The target is a Peptidase C39-like domain-containing protein from a Deltaproteobacteria bacterium, and the binder is a minibinder of 71 residues.

Target sequence: MRSPMKQGDLDGLCGLYALVNAASYLSIKAGRPLRGKERLELFQRMALRLYNCLEQRRSRRRDPDSATPSIAFLWEGTSVRDLPPMLDELRGFLLEKAEIRIERSQPLLGNNRPQSLEQFWRRLRESLDHGRGKSVAIVGYTWHSDGGEEGHWTCVKAMTERRMIRLDSVKGKFLLRSRVTVRGPTRRHPYKLAPHDVYLLGLEG

Starting binder sequence: QEELTKQQNLDLAVALALAGDYELARLNIEEQADNFGSVQGVVEAAAEKIRRDANDEDALQFLEELAEEHS

Predicted starting complex, target first:
Amino acid sequence: MRSPMKQGDLDGLCGLYALVNAASYLSIKAGRPLRGKERLELFQRMALRLYNCLEQRRSRRRDPDSATPSIAFLWEGTSVRDLPPMLDELRGFLLEKAEIRIERSQPLLGNNRPQSLEQFWRRLRESLDHGRGKSVAIVGYTWHSDGGEEGHWTCVKAMTERRMIRLDSVKGKFLLRSRVTVRGPTRRHPYKLAPHDVYLLGLEG
Amino acid sequence: QEELTKQQNLDLAVALALAGDYELARLNIEEQADNFGSVQGVVEAAAEKIRRDANDEDALQFLEELAEEHS
């Protein structure tokens, strides 16, 4: 098990790790576990994709500090707009290297978006349960800190009434329902979830 | 672009070491040896970044041990 990292340290990796952990989990469920060199190659390909997304945004800004260090993509984190290109890369990688076909969706978008934490939690849990262990969710959440709003991406393999069960989470194995909100964050409910920050990945078939 | 640049791969090695993923960090560093002249070259560049930005003792110890293995 990898050592956890503190929130606010190298937040760019949380998106990469969430996706690599999802790919590793699905590859095991498909009967074709990824090897170490394949996991590294996936990291490299998705890091390149993330870097290109960040450079595209940076080149559009007239910012004198745009010459930030060559590791800027590692410090800026992964926004929701970066995930679709990275998920495309993930899908292509699994098909190309392992003949694993996956589907992706945003199960909480469209008609009847959840209006409450109860609806959010129930519908996401139902989506994961329908996958019968062959689906995972990529879940983003945010909170307020002294440095402003911060965020994290995590990979969720299952849920109970009270917990999300995470794969190699930076903050531990669980994300507690009692600590989240779909509205404005508060001291008791500091972690904000949003329907557009949730992707479902599952094996086809 | 089909692959990360030399500097981007160094940044990834640093990130993996700081995350404590020494298996992947080692693989990445060994892949880059020719780009930096040697494994020691990659280690020295990565350690410099870690001392400057994070000063993570465990990551620095990993890098030192890796360099010694290839000396």
């Amino acid at each position: 098990m990898r050592s956890p990292m503190k929130q606010g340290d190298l937040d760019g990796l949380c998106g990469l790790y969430a996706l690599v952990n999802a790919a590793s989990y699905l590859s095991i469920k498909a009967g074709r576990p990824l090897r170490g060199k394949e996991r590294l190659e996936l990291f490299q390909r998705m890091a390149l994709r993330l870097y290109n997304c960040l450079e595209q945004r940076r080149s559009r800004r007239r910012d004198p500090d745009s010459a930030t260090p060559s590791i800027a993509f590692l410090w800026e984190g992964t926004s929701v707009r970066d995930l679709p290109p990275m998920l495309d890369e993930l899908r292509g990688f699994l098909l190309e290297k392992a003949e694993i076909r996956i589907e992706r969706s945003q199960p909480l978008l469209g008609n009847n978006r959840p209006q409450s934490l109860e609806q959010f939690w129930r519908r996401l849990r139902e989506s994961l349960d329908h996958g019968r262990g062959k689906s995972v969710a990529i879940v983003g959440y945010t909170w307020h800190s002294d440095g402003g709003e911060e965020g994290h991406w995590t990979c969720v393999k299952a849920m109970t009434e009270r917990r999300m069960i995470r794969l190699d989470s930076v903050k531990g194995k669980f994300l507690l329902r009692s600590r989240v909100t779909v509205r404005g964050p508060t001291r008791r409910h500091p972690y904000k979830l949003a329907p557009h920050d949730v992707y479902l990945l599952g094996l086809e078939g | 672009q089909e692959e990360l640049t030399k500097q981007q791969n160094l940044d990834l090695a640093v990130a993996l070491a700081l995350a404590g993923d020494y298996e992947l960090a080692r693989l990445n560093i060994e892949e880059q040896a020719d780009n930096f002249g040697s494994v020691q070259g990659v280690v020295e560049a990565a350690a410099e970044k870690i001392r400057r930005d994070a000063n993570d003792e465990d990551a620095l110890q990993f890098l030192e041990e890796l360099a010694e293995e290839h000396s």

All the structures here, and every gain or loss in binding, come from computation and not from the laboratory.

Problem: The starting design is the first reference, meaning the best design so far. Its Gln8 sits on the first helix and its Asp21 in the loop between the first two helices. A variant carries Q8M and D21R together. How does it compare?

Solution: The variant ranks far worse, so the reference stays. In the reference, binder Asp21 hydrogen-bonds to target Tyr17 and rests against it, while Gln8 only grazes target Tyr51 and Phe73. The variant has no dependable predicted placement, so its new contacts cannot be read. Replacing a negative side chain with a positive one probably costs the Tyr17 hydrogen bond, but with two substitutions at once neither can be blamed alone.

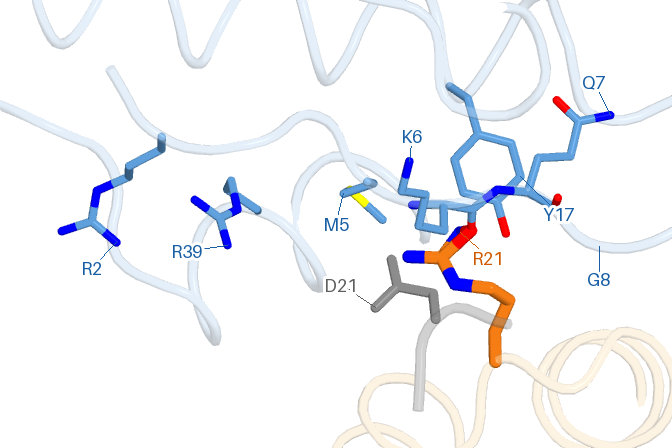
Close-up of D21R, with the old side chain in gray, the new one in orange and target residues, including Tyr17 and Arg39, in blue. Each close-up shows one of several predicted models, with close polar atoms joined by dashes; a bond that most other predictions lack is treated as absent in the text.

Problem: Leu4 lies in the loop before the first helix, and Glu23 near the start of the second. The next variant carries L4A and E23S. What happens to predicted binding?

Solution: Predicted binding is far weaker, and the reference is unchanged. Leu4 normally lies against target Gln44, Ala47 and Leu48, whereas Glu23 has only a glancing contact with Gly36. Again the model finds no placement it can trust. Alanine is much smaller than leucine, so a likely reason is that it leaves the greasy surface around Leu48 poorly covered. The pairing with E23S keeps that an inference.

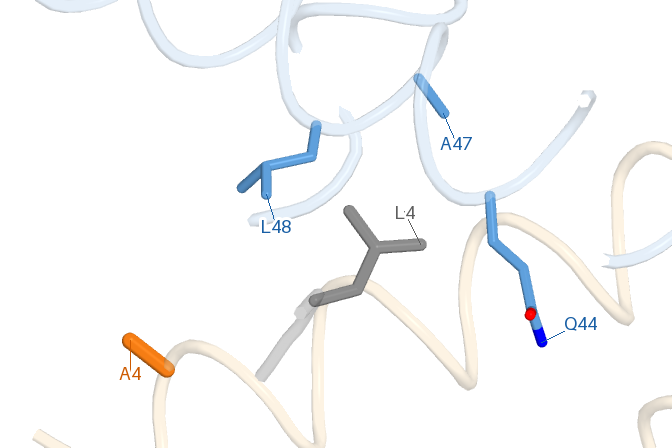
Close-up of L4A, the variant laid onto the earlier design's pose, with target Gln44, Ala47 and Leu48.

Problem: Leu24 is on the second helix. One substitution, L24M, exchanges one hydrophobic side chain for another. Does it matter?

Solution: It does: the variant is predicted to bind better and becomes the new reference. Both the old leucine and the new methionine touch target Arg39, Leu40 and Phe43, so the local contacts do not explain the gain. The binder as a whole settles a little differently. Asn9 picks up a hydrogen bond to target Gln44, and Ala19 loses its contact with Tyr17. Methionine's flexible, unbranched chain may simply suit this patch better.

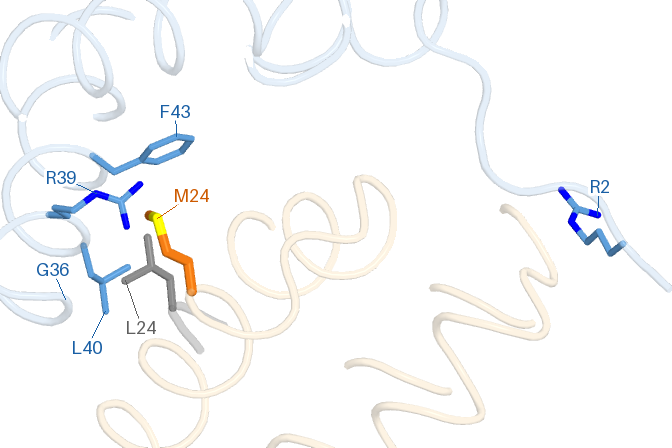
Close-up of L24M, with target Arg39, Leu40 and Phe43 among the residues drawn.

Problem: Glu64 sits on the binder's last helix. A variant with E64K reverses its charge. Where does it rank?

Solution: It ranks about level with the reference, which is kept. Neither the glutamate nor the lysine has a steady contact with the target. With no target residue close by, the change of charge probably has little to act on.

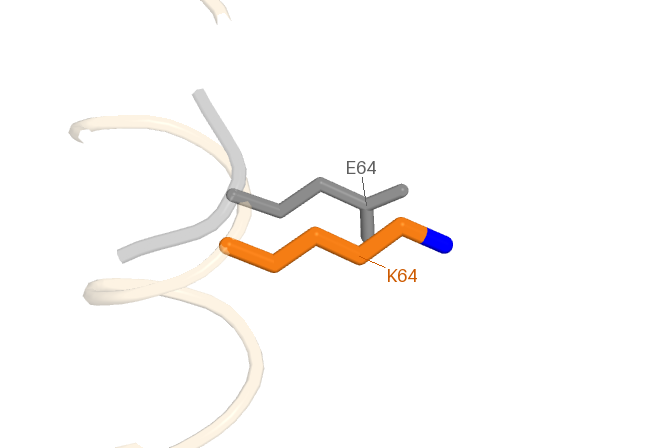
Close-up of E64K, where no target residue is close enough to be drawn.

Problem: Glu3 is in the opening loop, and Glu31 is on the second helix. A variant combines E3K with E31Q, removing two negative charges and adding a positive one. Is predicted binding stronger or weaker?

Solution: It is stronger, and this variant becomes the reference. The contacts hardly change: residue 3 still only brushes target Leu48, and residue 31 still hydrogen-bonds to target Gln44. They therefore do not explain the improvement, and the two substitutions cannot be separated. What can be seen is that a neutral glutamine keeps the hydrogen bond the glutamate made.

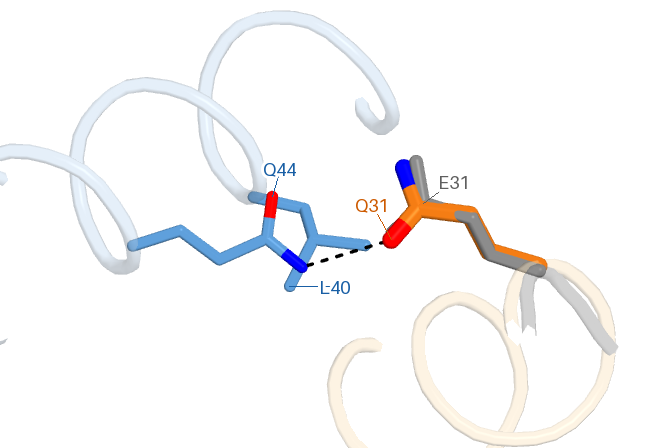
Close-up of E31Q, with target Leu40 and Gln44.

Problem: Gln1 begins the chain, and Asp53 is on the third helix. The variant now carries Q1M and D53Y. How does it fare?

Solution: There is no real change in rank, and the reference stays. Gln1 rests against target Leu48, but Met1 merely grazes Arg45. Tyr53 settles against Ile71, which Asp53 only skimmed along with Met5. Nearby, binder Glu2 now reaches Leu48 and forms a salt bridge with Arg49. A fair inference is that the gains and losses roughly cancel.

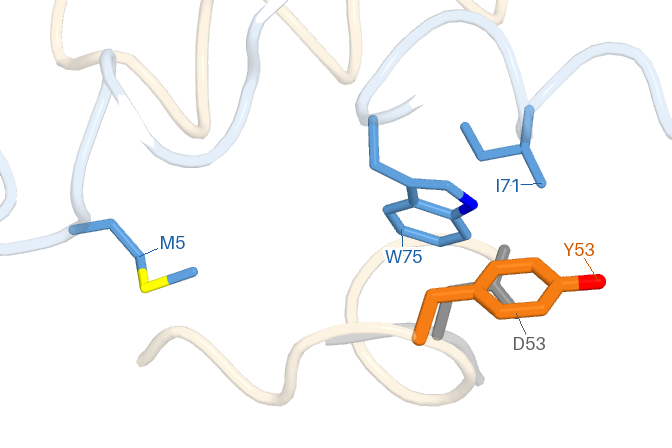
Close-up of D53Y, with target Met5, Ile71 and Trp75.

Problem: Position 8 on the first helix is changed again, this time with Q8E, alongside R52K on the third helix. What does the ranking say?

Solution: This variant is predicted to bind far worse, so it is set aside. Gln8 lies against target Tyr51 in the reference, and Glu8 only just touches it. Elsewhere, Leu18 loses Met5 and Met24 loses Arg39. Residue 52 has no steady target contact before or after, and R52K keeps its positive charge, so Q8E is the likelier cause, though it is not isolated. A new negative charge probably suits the side of Tyr51 less well than a neutral amide.

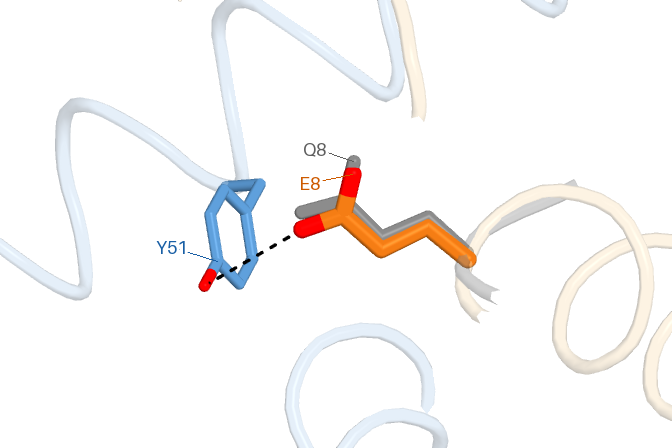
Close-up of Q8E, with target Tyr51.

Problem: Leu12 is on the first helix and Asn28 on the second. L12I moves a branch along the side chain, and N28Q lengthens an amide. Does the pair help or hurt?

Solution: The variant ranks better and replaces the reference. Ile12 keeps the contact with target Phe43 but gives up Gln44. Gln28 still lies against Leu40 and now hydrogen-bonds to Gln44, while Asn9 loses its own hydrogen bond to that residue. Glutamine's extra length plausibly gives it the reach, yet the credit cannot be divided between the two substitutions.

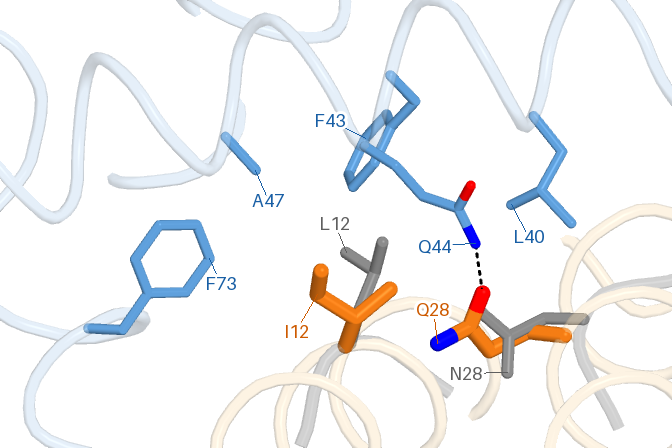
Close-up of L12I and N28Q, with target Leu40, Phe43 and Gln44 among the residues drawn.

Problem: Asp11 lies within the first helix. A variant has D11P there and M24L on the second helix, which restores the original leucine. What follows?

Solution: Predicted binding is far weaker, and the reference holds. Pro11 actually gains contact, resting against target Tyr51, Pro69 and Phe73, where Asp11 only grazed Tyr51, Ser70 and Ile71. Leu24 keeps Leu40 but loses Arg39 and Phe43. The binder shifts, and Gln1 and Leu4 both come away from Leu48. Proline generally fits poorly inside a helix, which may contribute, but M24L is present too.

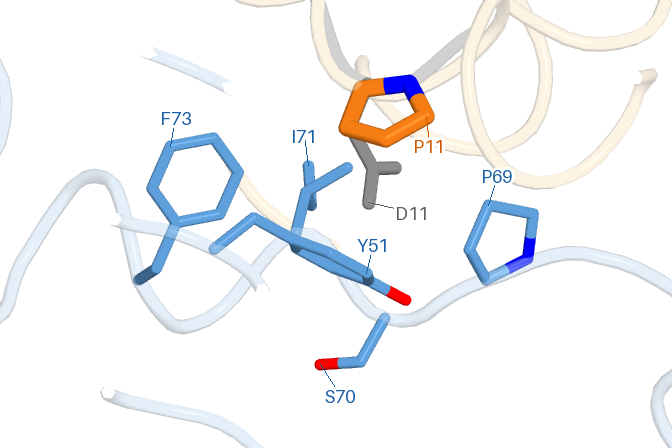
Close-up of D11P, the old binder laid onto the new pose, with target Tyr51, Pro69 and Phe73 among the residues drawn.

Problem: The loop residue Asp21 is now replaced on its own, by D21W. How does a large aromatic side chain do here?

Solution: It ranks about the same, so the reference is not replaced. Trp21 gives up the hydrogen bond to target Tyr17 but still rests against that residue. It also reaches Val20, Asn21, Phe43 and Ser169, with a hydrogen bond to Ser169. Its broad surface probably makes up for what the aspartate provided.

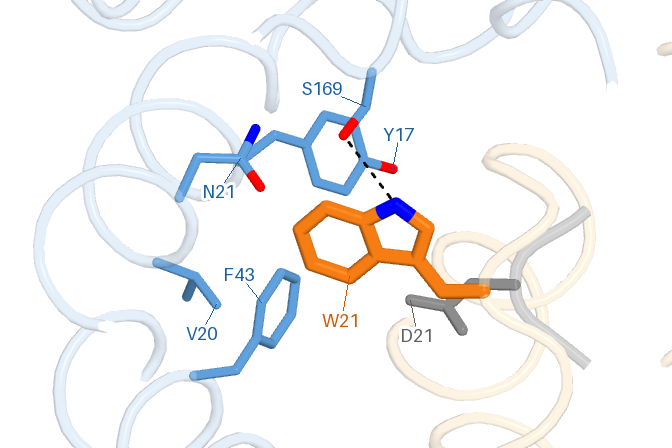
Close-up of D21W, with target Tyr17, Phe43 and Ser169 among the residues drawn.

Problem: The same loop position becomes alanine in D21A, while M24R puts a positive charge on the second helix. Where does this variant land?

Solution: Far below the reference, which stays: it ranks far worse. The reference has Asp21 hydrogen-bonded to target Tyr17 and Met24 against Arg39, Leu40 and Phe43. The variant yields no reliable placement. Arginine at position 24 would bring its charge near the target's own Arg39, a likely source of repulsion, although the loss of Asp21 may matter as well.

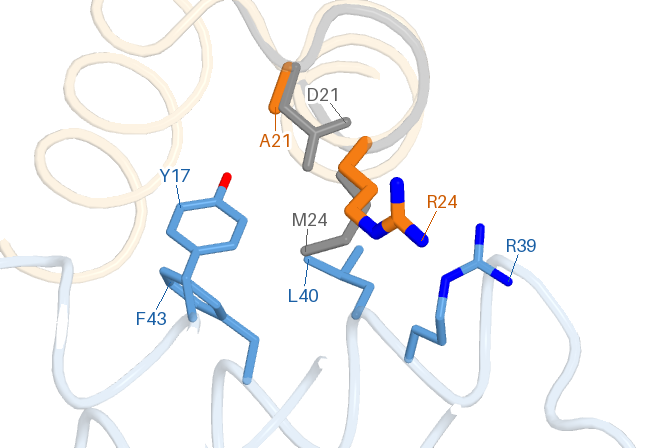
Close-up of M24R and D21A, the variant laid onto the earlier design's pose, with target Tyr17, Arg39, Leu40 and Phe43.

Problem: In the opening loop, L4W enlarges a hydrophobic side chain, and M24L again restores leucine on the second helix. Better or worse?

Solution: The variant is predicted to bind far worse and is dropped. Trp4 still covers target Leu48 and Tyr51 and adds Ala47, but it loses Gln44. Leu24 loses Phe43. Around them, Gln8 comes away from Tyr51 and Ala15 from Leu13. The bulk of tryptophan may push its neighbors aside, though M24L could account for part of the drop.

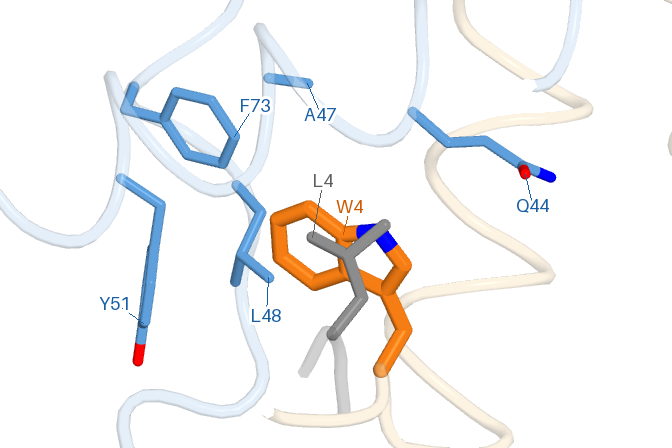
Close-up of L4W, with target Gln44, Ala47, Leu48 and Tyr51 among the residues drawn.

Problem: Ala19 is near the end of the first helix, and Arg51 is on the third. A variant carries A19R and R51H. Does the long, charged side chain at position 19 change the ranking?

Solution: Hardly: the variant ranks level with the reference, which is retained. Ala19 only skims target Leu10, Leu13 and Tyr17. Arg19 hydrogen-bonds to the backbone of Leu10 and lies against Tyr17 and Val170. Residue 51 has no steady target contact either way. The contacts do not show why the added reach brings no gain.

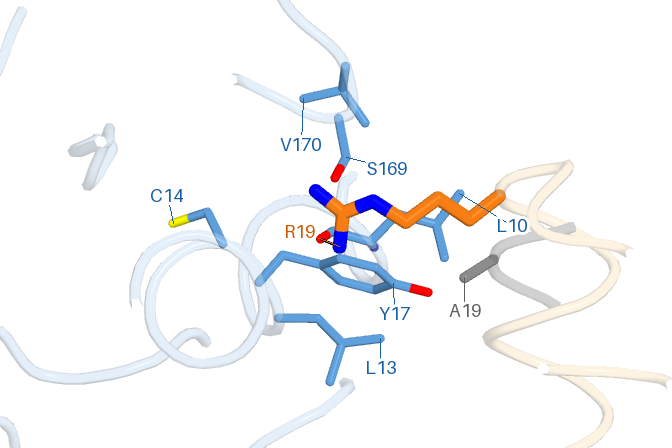
Close-up of A19R, with target Leu10, Tyr17 and Val170 among the residues drawn.

Problem: Asp11 on the first helix changes again, to arginine in D11R, together with K49Y on the third helix. What is the result?

Solution: The variant ranks worse, and the reference remains. Arg11 rests against target Ile71 and Trp75, a firmer contact than the aspartate had, but the whole binder shifts. Residue 49 has no steady target contact before or after, which makes D11R the likelier cause without proving it. A positive charge beside hydrophobic Ile71 may be a poor match.

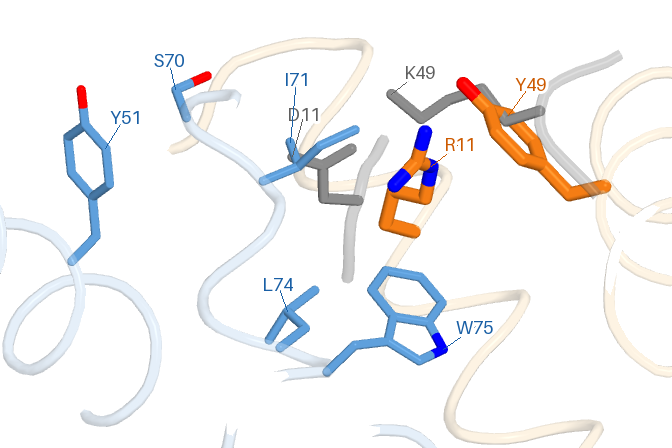
Close-up of D11R and K49Y, with target Ile71 and Trp75 among the residues drawn.

Problem: Ala54 is on the third helix. A54Y, made alone, gives it a large aromatic side chain. Does predicted binding change?

Solution: Not noticeably, so the reference stands. Ala54 just touches target Met5, while Tyr54 rests against both Met5 and Ile71. At the same time, Gln8 exchanges Tyr51 for Phe73. The new contact may be offset by that rearrangement.

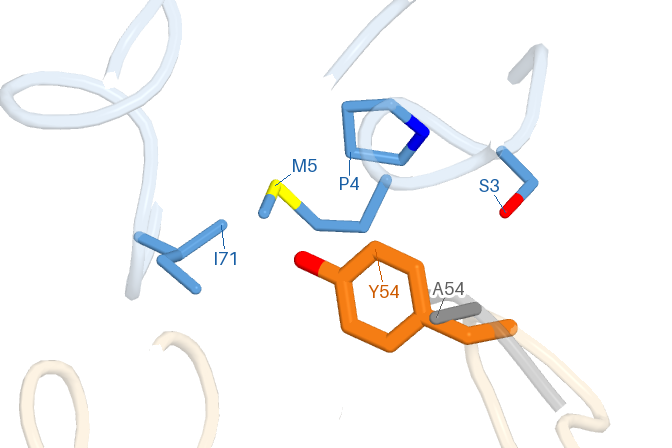
Close-up of A54Y, with target Met5 and Ile71 among the residues drawn.

Problem: Position 8 now receives an aromatic ring through Q8F, with R52W on the third helix. How does this variant compare?

Solution: It ranks worse and is not kept. Phe8 touches more of the target than Gln8 did, covering Ala47, Leu48 and Ile71 as well as Tyr51. But the binder shifts, Gln1 loses Leu48, and Leu4 loses both Gln44 and Leu48. Perhaps the bulky ring takes the space Leu4 was using. Residue 52 has no steady target contact in either design.

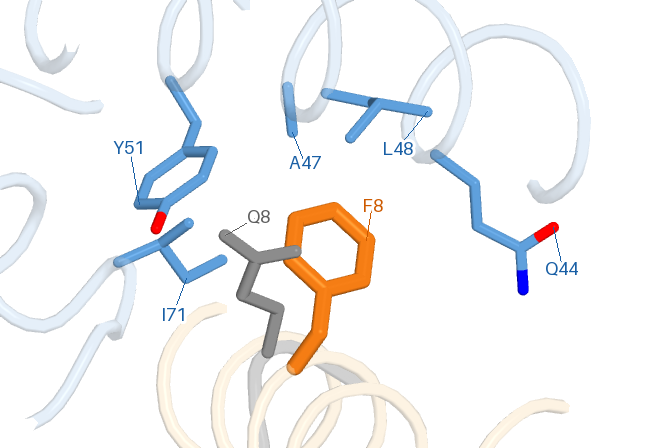
Close-up of Q8F, with target Ala47, Leu48, Tyr51 and Ile71 among the residues drawn.

Problem: Finally, Q1M at the start of the chain is joined by D11F on the first helix. What does the larger hydrophobic surface bring?

Solution: Predicted binding is weaker, and the reference is kept. Phe11 rests against target Ala47, Tyr51 and Phe73. Met1 moves to Glu41, giving up Leu48 and the hydrogen bond that the backbone of Gln1 made to Asn52. Leu4 again loses Gln44 and Leu48. The bulk of Phe11 may crowd this end of the binder, but Q1M could also contribute.

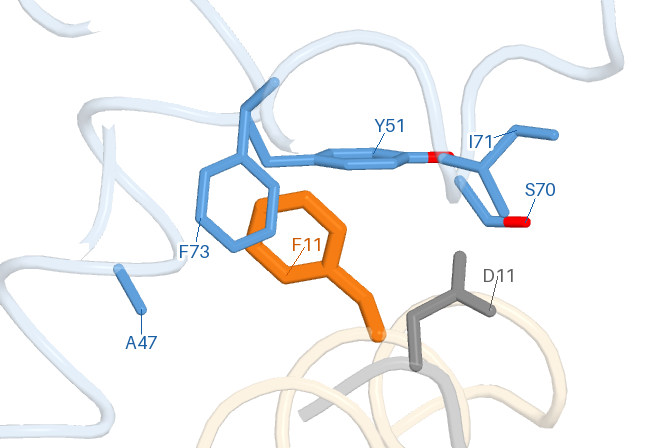
Close-up of D11F, with target Ala47, Tyr51 and Phe73 among the residues drawn.

The best design overall is therefore the variant that brought in L12I and N28Q, on top of L24M, E3K and E31Q. It ranks far better than the starting design.

Final binder sequence: QEKLTKQQNLDIAVALALAGDYEMARLQIEQQADNFGSVQGVVEAAAEKIRRDANDEDALQFLEELAEEHS

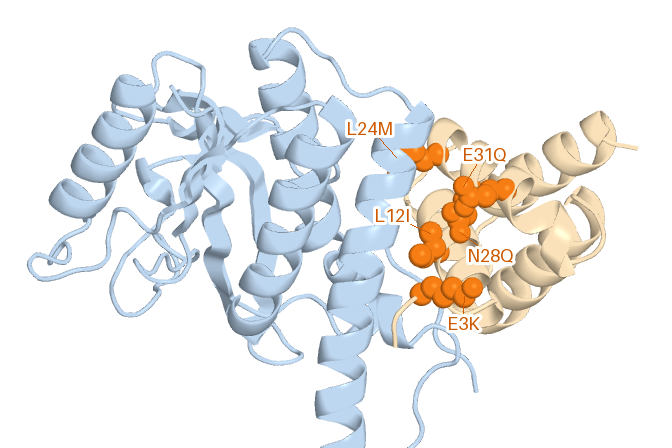
The whole final complex, with the target in pale blue, the binder in pale orange and the side chains that differ from the start as orange spheres.

What does this target want from a binder? The predictions favor a hydrophobic side chain at position 24, against target Arg39, Leu40 and Phe43. Methionine beats leucine there when tested alone, and the variant with arginine fares far worse. Position 4 favors leucine, sized to cover Leu48 and its neighbors: variants with alanine or tryptophan both fall far behind, though each had a partner substitution. Isoleucine at position 12, against Phe43, belongs to an improved pair.

Around target Gln44, the predictions favor neutral amides, with glutamine at positions 28 and 31 hydrogen-bonding to it. Both arrived in pairs, so their separate worth is unknown. Glutamine also looks best at position 8, beside Tyr51, since every variant with methionine, glutamate or phenylalanine there ranks lower. Asp11 is likewise best left alone: proline, arginine and phenylalanine all touch more of the target, yet all come with weaker predicted binding. At position 21, aspartate bonded to Tyr17 and tryptophan spread over its surroundings rank alike, while the variants with arginine or alanine do far worse.

The things to avoid are charge against the Leu40 and Phe43 patch, and bulk on the first helix that draws Leu4 away from Leu48. Extra contact is not a goal in itself, as positions 19 and 54 show. Whether any of these designs truly binds remains unknown until it is tested.